Biochemist: A phenylalanine on a helix, with a lysine-bearing loop nearby, marks this site on a bacterial type 1 glutamine amidotransferase.

The target sequence is: MTHQENEQPLEGKRAAVAIGPLFEDIEALYPLYRLREAGAEVQVIGSEAGTSLTGKKGDELETEAAASDLSAGDLDLLVIAGGFGPDKLRRDEGLLGLVRELDEQGKPIAFICHGGWVPASADIVAGRRVTGNPSIADDMRNAGAQWEDAEVVVDGNLVSSRKPDDLPAFLHATIDVVAHAPAAA

The starting minibinder, our first parent sequence, is: GYDKAVKALREFADSGGDPEYREKFADVLQEYLKDKGHNLSLEQIRKIIEIIAENLSEIDFIIRQFRDW

Predicted starting complex, target first:
């Protein structure tokens, strides 16, 4: 592994990609495979384990665990895909609890498109810099967030982006934040 | 396109989920997504509509999704 020593920057890391019904297909699939390429163990989660969910463009993904089955100690990263799914995910108390625990421990939480509704409902965005789908800007501002219209916003452990075209920048920033997070600090 | 898909959705919702309106919506939605480059079978479309039908209280958000579908 000569010139490729850093192609596995997330080796030993555990990530979850959270989806709900009618998720934005590429906003789940791209993080899933890109994080695996970076060396992470990645699982798909939702509100119920073992459920096949259908994306807006017909792709199907099976959830491996319910969010309520996990604790922050099980993960190094949570990614929240957009689409219609976040409207259901933001009502999942198990997921909101997981989000709050991860944030309390300073662990990376990455969200894209409408995915920002989840950390907003978890009440962790006040005073934090975020972006997302323009349709949630007022919601995020009303939750106390500092809204920016940018391809990617990184604020500590929070990484956010707006839409599918932002996915390369979104994952680049996410991997960087996870790889450079202080160990047990 | 978009206007036709939204009209079919609203008619399906107003019908209370009537099977005839569901199939009309399925045909319209399949054509709309095909025009956007997504070739889904009617089986896949009906599965999407089943999910939509379970979430009609959020119809305005579902309609917004159509623009970027």
């Amino acid at each position: 592994m000569t010139h490729q020593e850093n192609e596995q920057p997330l080796e030993g890391k555990r990530a979850a990609v959270a989806i709900g019904p009618l998720f934005e297909d590429i906003e789940a699939l791209y993080p899933l495979y890109r994080l695996r390429e970076a060396g992470a163990e990645v699982q798909v989660i939702g509100s119920e384990a073992g459920t096949s969910l259908t994306g807006k463009k017909g792709d199907e993904l099976e959830t491996e665990a319910a969010a309520s089955d996990l604790s922050a100690g099980d993960l190094d990263l949570l990614v929240i895909a957009g689409g219609f799914g976040p409207d259901k995910l933001r009502r999942d108390e198990g997921l909101l609890g997981l989000v709050r625990e991860l944030d309390e421990q300073g662990k990376p939480i990455a969200f894209i498109c409408h995915g920002g509704w989840v950390p907003a409902s978890a009440d962790i965005v006040a005073g934090r810099r975020v972006t997302g789908n323009p349709s949630i800007a007022d919601d995020m501002r009303n939750a106390g967030a500092q809204w920016e219209d940018a391809e990617v916003v990184v604020d500590g452990n929070l990484v956010s982006s707006r839409k599918p075209d932002d996915l390369p920048a979104f994952l680049h920033a996410t991997i960087d934040v996870v790889a450079h997070a202080p160990a047990a600090a | 396109g978009y206007d036709k898909a939204v009209k079919a959705l609203r008619e399906f919702a107003d019908s209370g989920g009537d099977p005839e309106y569901r199939e009309k919506f399925a045909d319209v939605l399949q054509e709309y997504l095909k025009d956007k480059g997504h070739n889904l079978s009617l089986e896949q479309i009906r599965k999407i509509i089943e999910i939509i039908a379970e979430n009609l209280s959020e119809i305005d958000f579902i309609i917004r999704q159509f623009r970027d579908w």

How do they meet?

Structural biologist: All structures and binding effects here are computed, and none has been tested experimentally. The binder's N55, E58, F61 and I62 surround that phenylalanine, target F84. Binder helix 3 lays I48 and I51 against target L22, while binder H38, L40, Q65 and W69 meet the target loop carrying K56 and K57.

Biochemist: Q44->R in the binder: keep or toss, binding-wise?

Structural biologist: Toss; predicted binding worsens. The glutamine, on helix 3, only grazes target G58, whereas arginine forms a salt bridge with target E60. That looks favorable, so the contacts don't explain the loss.

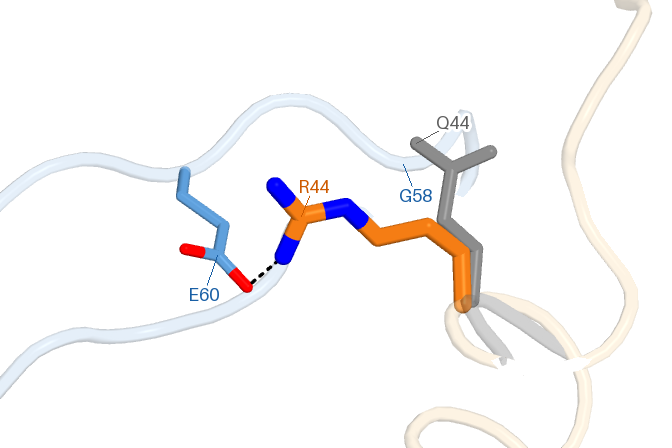
Q44->R beside target G58 and E60, with the old side chain gray, the new one orange and target residues blue. Dashes in these pictures mark polar contacts in a single prediction; only those that persist from model to model count as bonds in the text.

Biochemist: How's binding affected by F61->G?

Structural biologist: It isn't really, in the model. On helix 4, the ring rests against target F84, D87, H114 and W117, and glycine gives up most of that. New contacts may compensate: binder I51 reaches target T54, binder R64 meets target W117, and binder Q65 hydrogen-bonds to the target's G83 backbone.

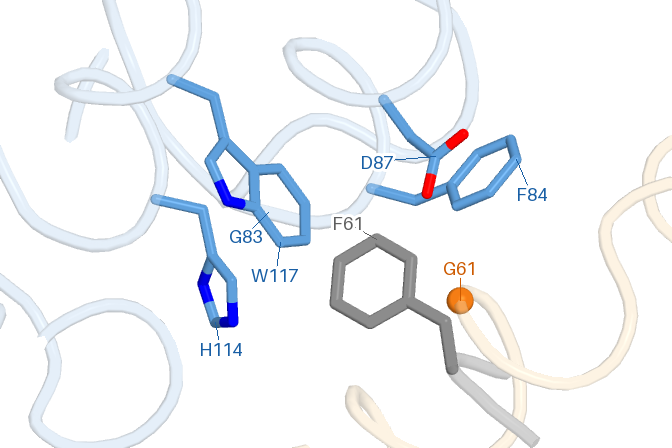
F61->G with target F84, D87, H114 and W117.

Biochemist: Can I63->A be regarded as beneficial for engaging the target?

Structural biologist: No, it is predicted to be detrimental. Neither residue makes lasting contact with the target, so the interface offers no explanation. Perhaps isoleucine helps hold helix 4 against the rest of the binder.

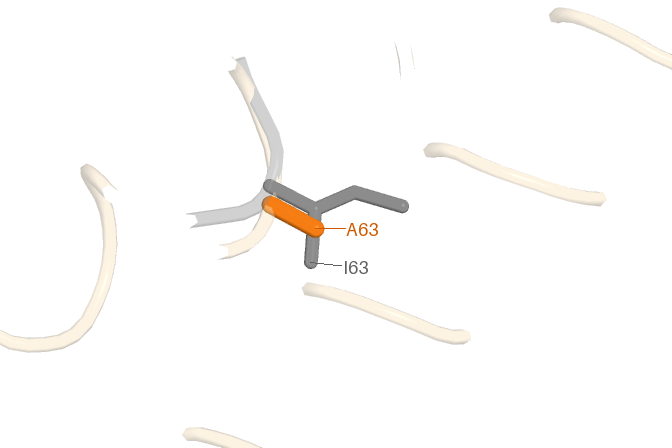
I63->A, with no target residue close enough to draw.

Biochemist: Do we keep or toss Q65->M?

Structural biologist: Keep; modeled binding improves, and this design becomes the parent sequence. The helix 4 glutamine touches target K56 and G83, hydrogen-bonding to the lysine. Methionine loses that bond but lies against both K56 and F84. A flexible, nonpolar side chain probably suits the space between the target's lysine stem and aromatic ring.

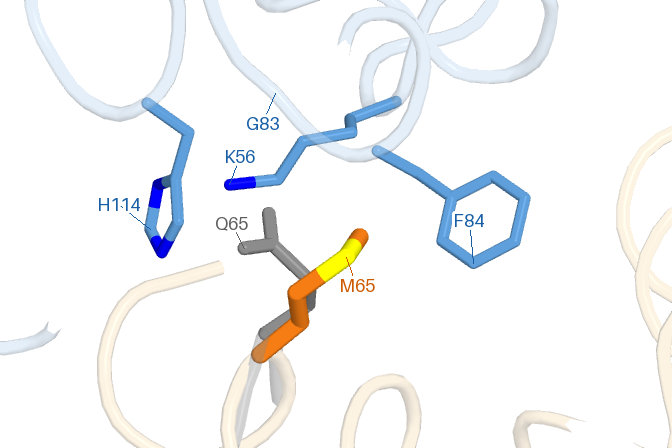
Q65->M with target K56, G83, F84 and H114.

Biochemist: What does F61->L do to binding?

Structural biologist: Little, by the prediction, so phenylalanine stays. Leucine still covers target F84, D87 and W117, and binder M65 picks up the lost contact with target H114. With glycine also tolerated, the ring at this position seems dispensable.

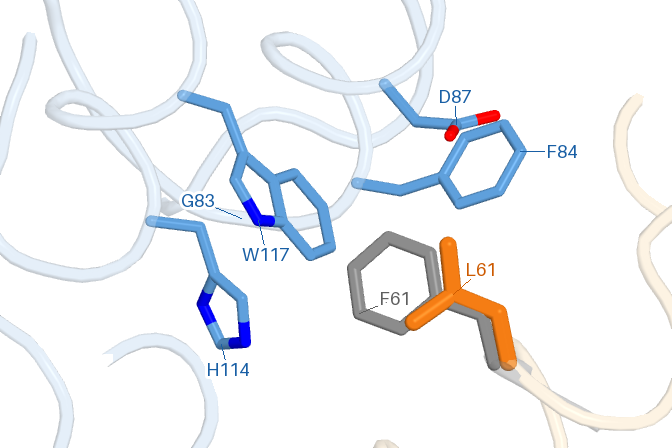
F61->L among target F84, D87, H114 and W117.

Biochemist: Is Q44->R beneficial with M65 in place?

Structural biologist: No, it is computed to be detrimental here too. Arginine now leans on target G58 and hydrogen-bonds to its backbone, with no bridge to target E60. That is more contact than glutamine makes, but it may not repay the cost of stripping water from a charged group.

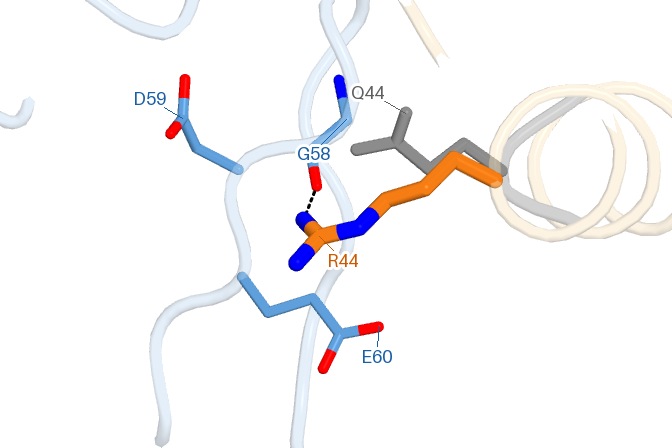
Q44->R near target G58, D59 and E60.

Biochemist: D27->Q: keep or toss?

Structural biologist: Either; predicted binding is essentially unaffected, and the parent sequence stands. This helix 2 position has no persistent contact with the target, with or without its charge.

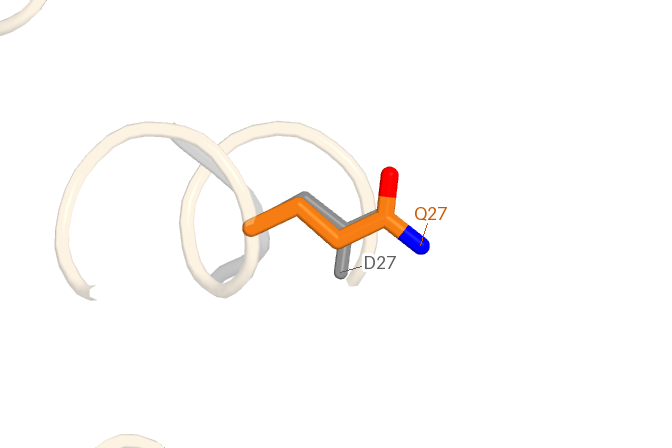
D27->Q, with no target residue within drawing range.

Biochemist: How does binding respond to W69->D?

Structural biologist: Negatively, in the model. The binder's terminal tryptophan lies along target K56 and hydrogen-bonds to its backbone, while its own backbone bonds to target K57. Aspartate holds neither lysine despite its opposite charge, and binder E58 also loses its salt bridge to target R91. A broad ring seems to suit this loop better than a small acid.

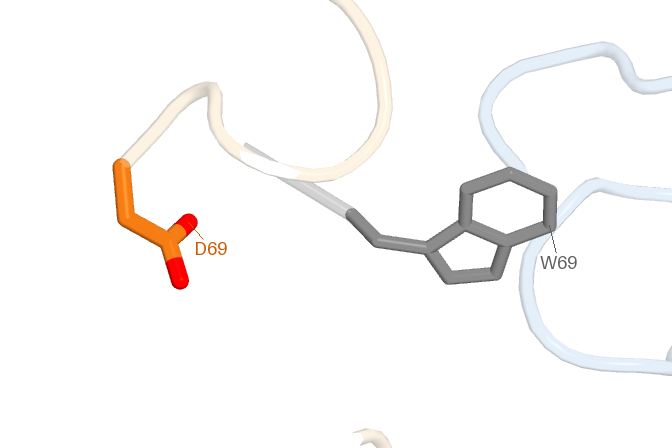
W69->D, with the old binder laid onto the new pose and no target residue near enough to draw.

Biochemist: Does K47->A help the binder engage?

Structural biologist: No, it is expected to weaken binding. The helix 3 lysine forms a salt bridge with target E60, whereas alanine merely brushes target T54. Losing the charge pair is the likely cost.

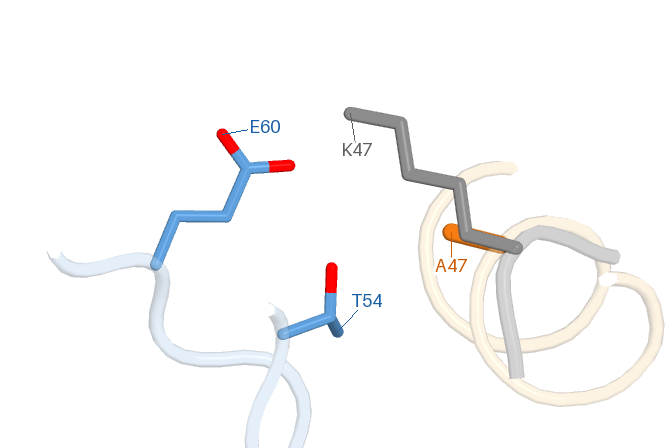
K47->A with target T54 and E60.

Biochemist: Would you keep or toss I48->W?

Structural biologist: Toss; predicted binding is far worse. Isoleucine on helix 3 fits against target L22, but with tryptophan the binder cannot be placed reliably, so there are no new contacts to trust. The large ring may simply have too little room.

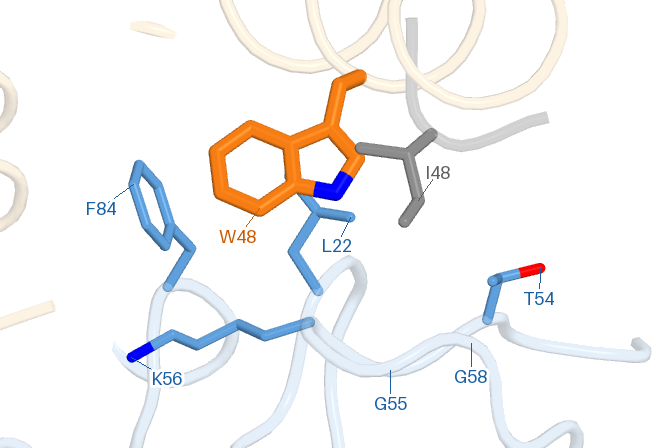
I48->W with target L22, T54, K56 and F84.

Biochemist: How's binding affected by L40->K?

Structural biologist: Very negatively, as modeled. This loop leucine rests on target K57. Lysine instead hydrogen-bonds to the target's K56 backbone, and the binder shifts. Some new contacts form, but binder H38 leaves target K57, and binder N55 and E58 come off target F84. Repulsion from the target's lysines could drive that movement.

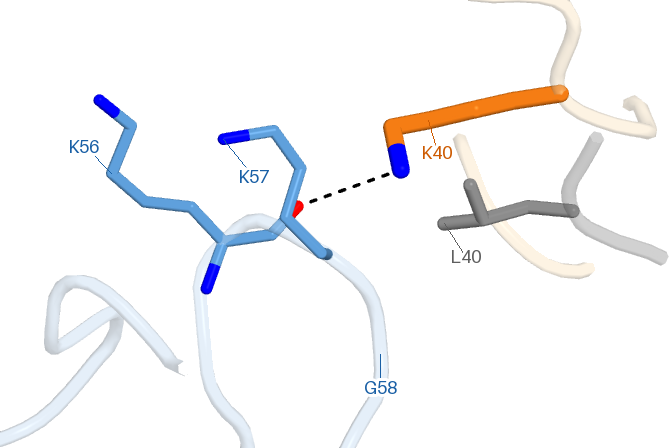
L40->K beside target K56, K57 and G58.

Biochemist: Can D68->I be counted as beneficial?

Structural biologist: No, it is predicted to be strongly detrimental. The aspartate, at the end of helix 4, hardly reaches target K56. With isoleucine the backbone bonds to that lysine, but binder E58 and I62 lose their close fit with target D87 and F84, respectively. An acid near the lysine may be useful, though these contacts don't fully explain so large a drop.

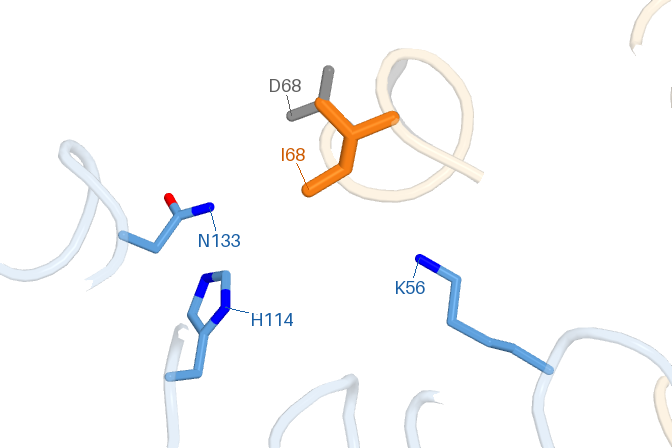
D68->I with target K56, H114 and N133.

Biochemist: R64->E: keep or toss, for binding?

Structural biologist: Either; computed binding is about the same, so arginine stays. From helix 4 it only skims target S135, and glutamate finds no stable partner. That marginal role may be why reversing the charge is tolerated.

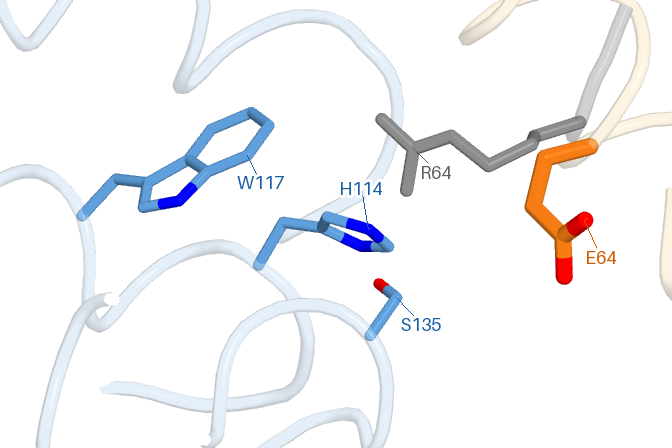
R64->E with target H114, W117 and S135.

Biochemist: How does Q44->Y affect binding?

Structural biologist: Positively, in the prediction, and the replacement joins M65 in the parent sequence. Where glutamine grazes target G58, tyrosine settles against target T54, G58 and E60 and hydrogen-bonds to the backbone of G55 and D59. Binder W69 also engages the target lysines more fully, and binder I51 reaches target P21, although binder I62 eases off target F84. Unlike arginine, tyrosine offers a flat, uncharged ring with a polar tip, which plausibly suits a surface where glycines leave the backbone accessible.

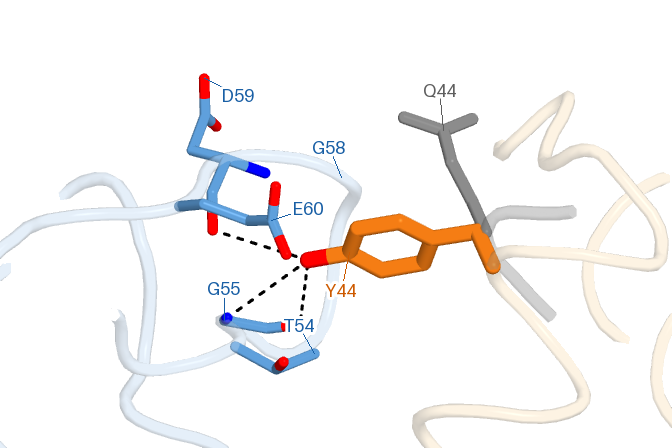
Q44->Y with target T54, G55, G58, D59 and E60.

Biochemist: Is R64->Y beneficial for engagement?

Structural biologist: No, it is modeled as inconsequential and isn't carried forward. Tyrosine goes beyond arginine's light touch, contacting target H114 and S135 and hydrogen-bonding to target N133. Why that brings no gain isn't clear from the contacts.

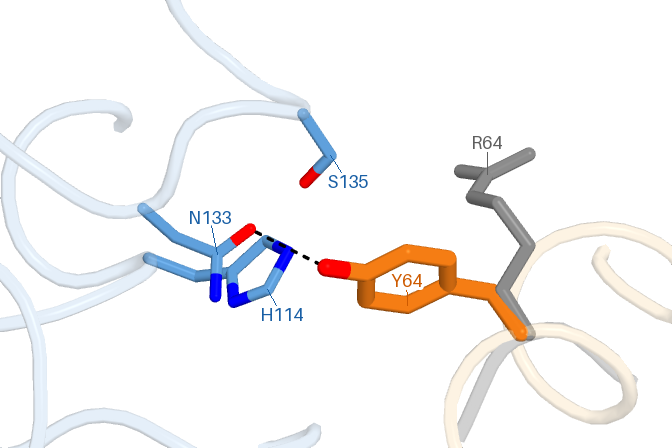
R64->Y near target H114, N133 and S135.

Biochemist: Keep or toss I62->L?

Structural biologist: Either; expected binding hardly changes, and isoleucine remains. Leucine on helix 4 sits against target F84, which isoleucine now scarcely reaches, and binder M65 regains target K56. The two similarly nonpolar residues appear interchangeable here.

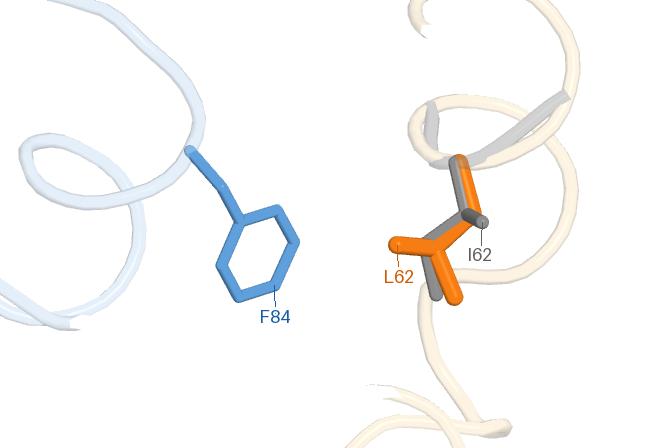
I62->L beside target F84.

Biochemist: How's binding affected by K4->R?

Structural biologist: Not appreciably, by the prediction, so lysine stays. The replacement preserves the positive charge on helix 1, and neither side chain holds on to the target.

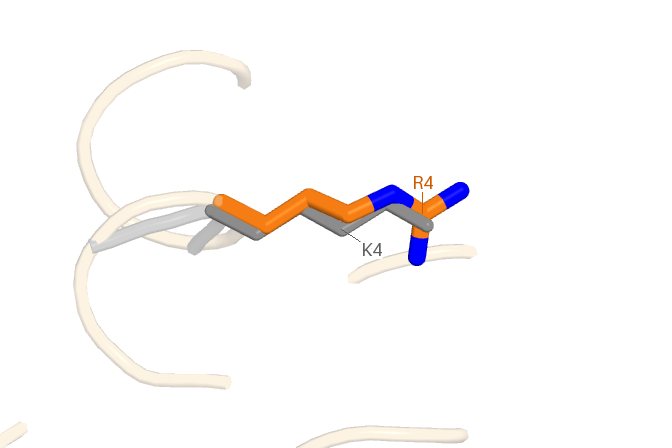
K4->R, with no target residue close enough to show.

Biochemist: Which design comes out best overall?

Structural biologist: The one carrying Q65->M and Q44->Y. Its predicted binding is far better than the starting design's, and its interface is modeled with confidence.

Its sequence is: GYDKAVKALREFADSGGDPEYREKFADVLQEYLKDKGHNLSLEYIRKIIEIIAENLSEIDFIIRMFRDW

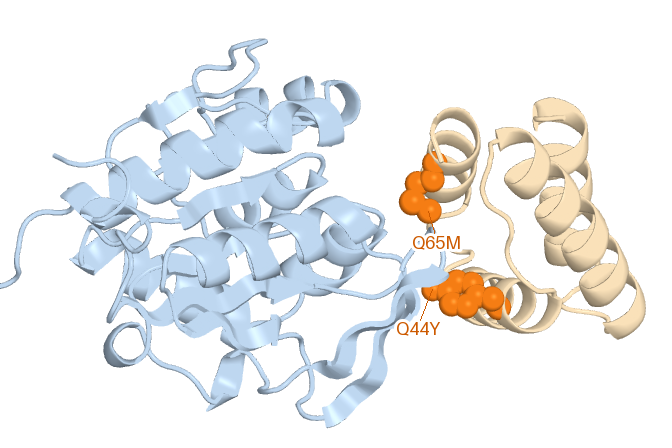
The whole final complex, with the target pale blue, the binder pale orange and the replaced side chains, Y44 and M65, as orange spheres.

Biochemist: So what does this target want from a binder?

Structural biologist: The predictions favor a neutral, hydrogen-bonding aromatic at binder position 44, lying along target T54 to E60, and a flexible nonpolar residue at 65, against target F84. They also favor retaining the binder's positive K47 opposite target E60, compact I48 against target L22, and aromatic W69 on the target's lysine loop. Binder N55 and E58 pair with target K88 and R91, though no replacement tests their worth.

They argue most strongly against tryptophan at binder position 48, lysine at 40 and isoleucine in place of D68, and also against arginine at 44 and alanine at 63. Binder positions 4, 27, 61, 62 and 64 tolerate the replacements tried, so even a residue as well surrounded as F61 need not be what carries the predicted binding.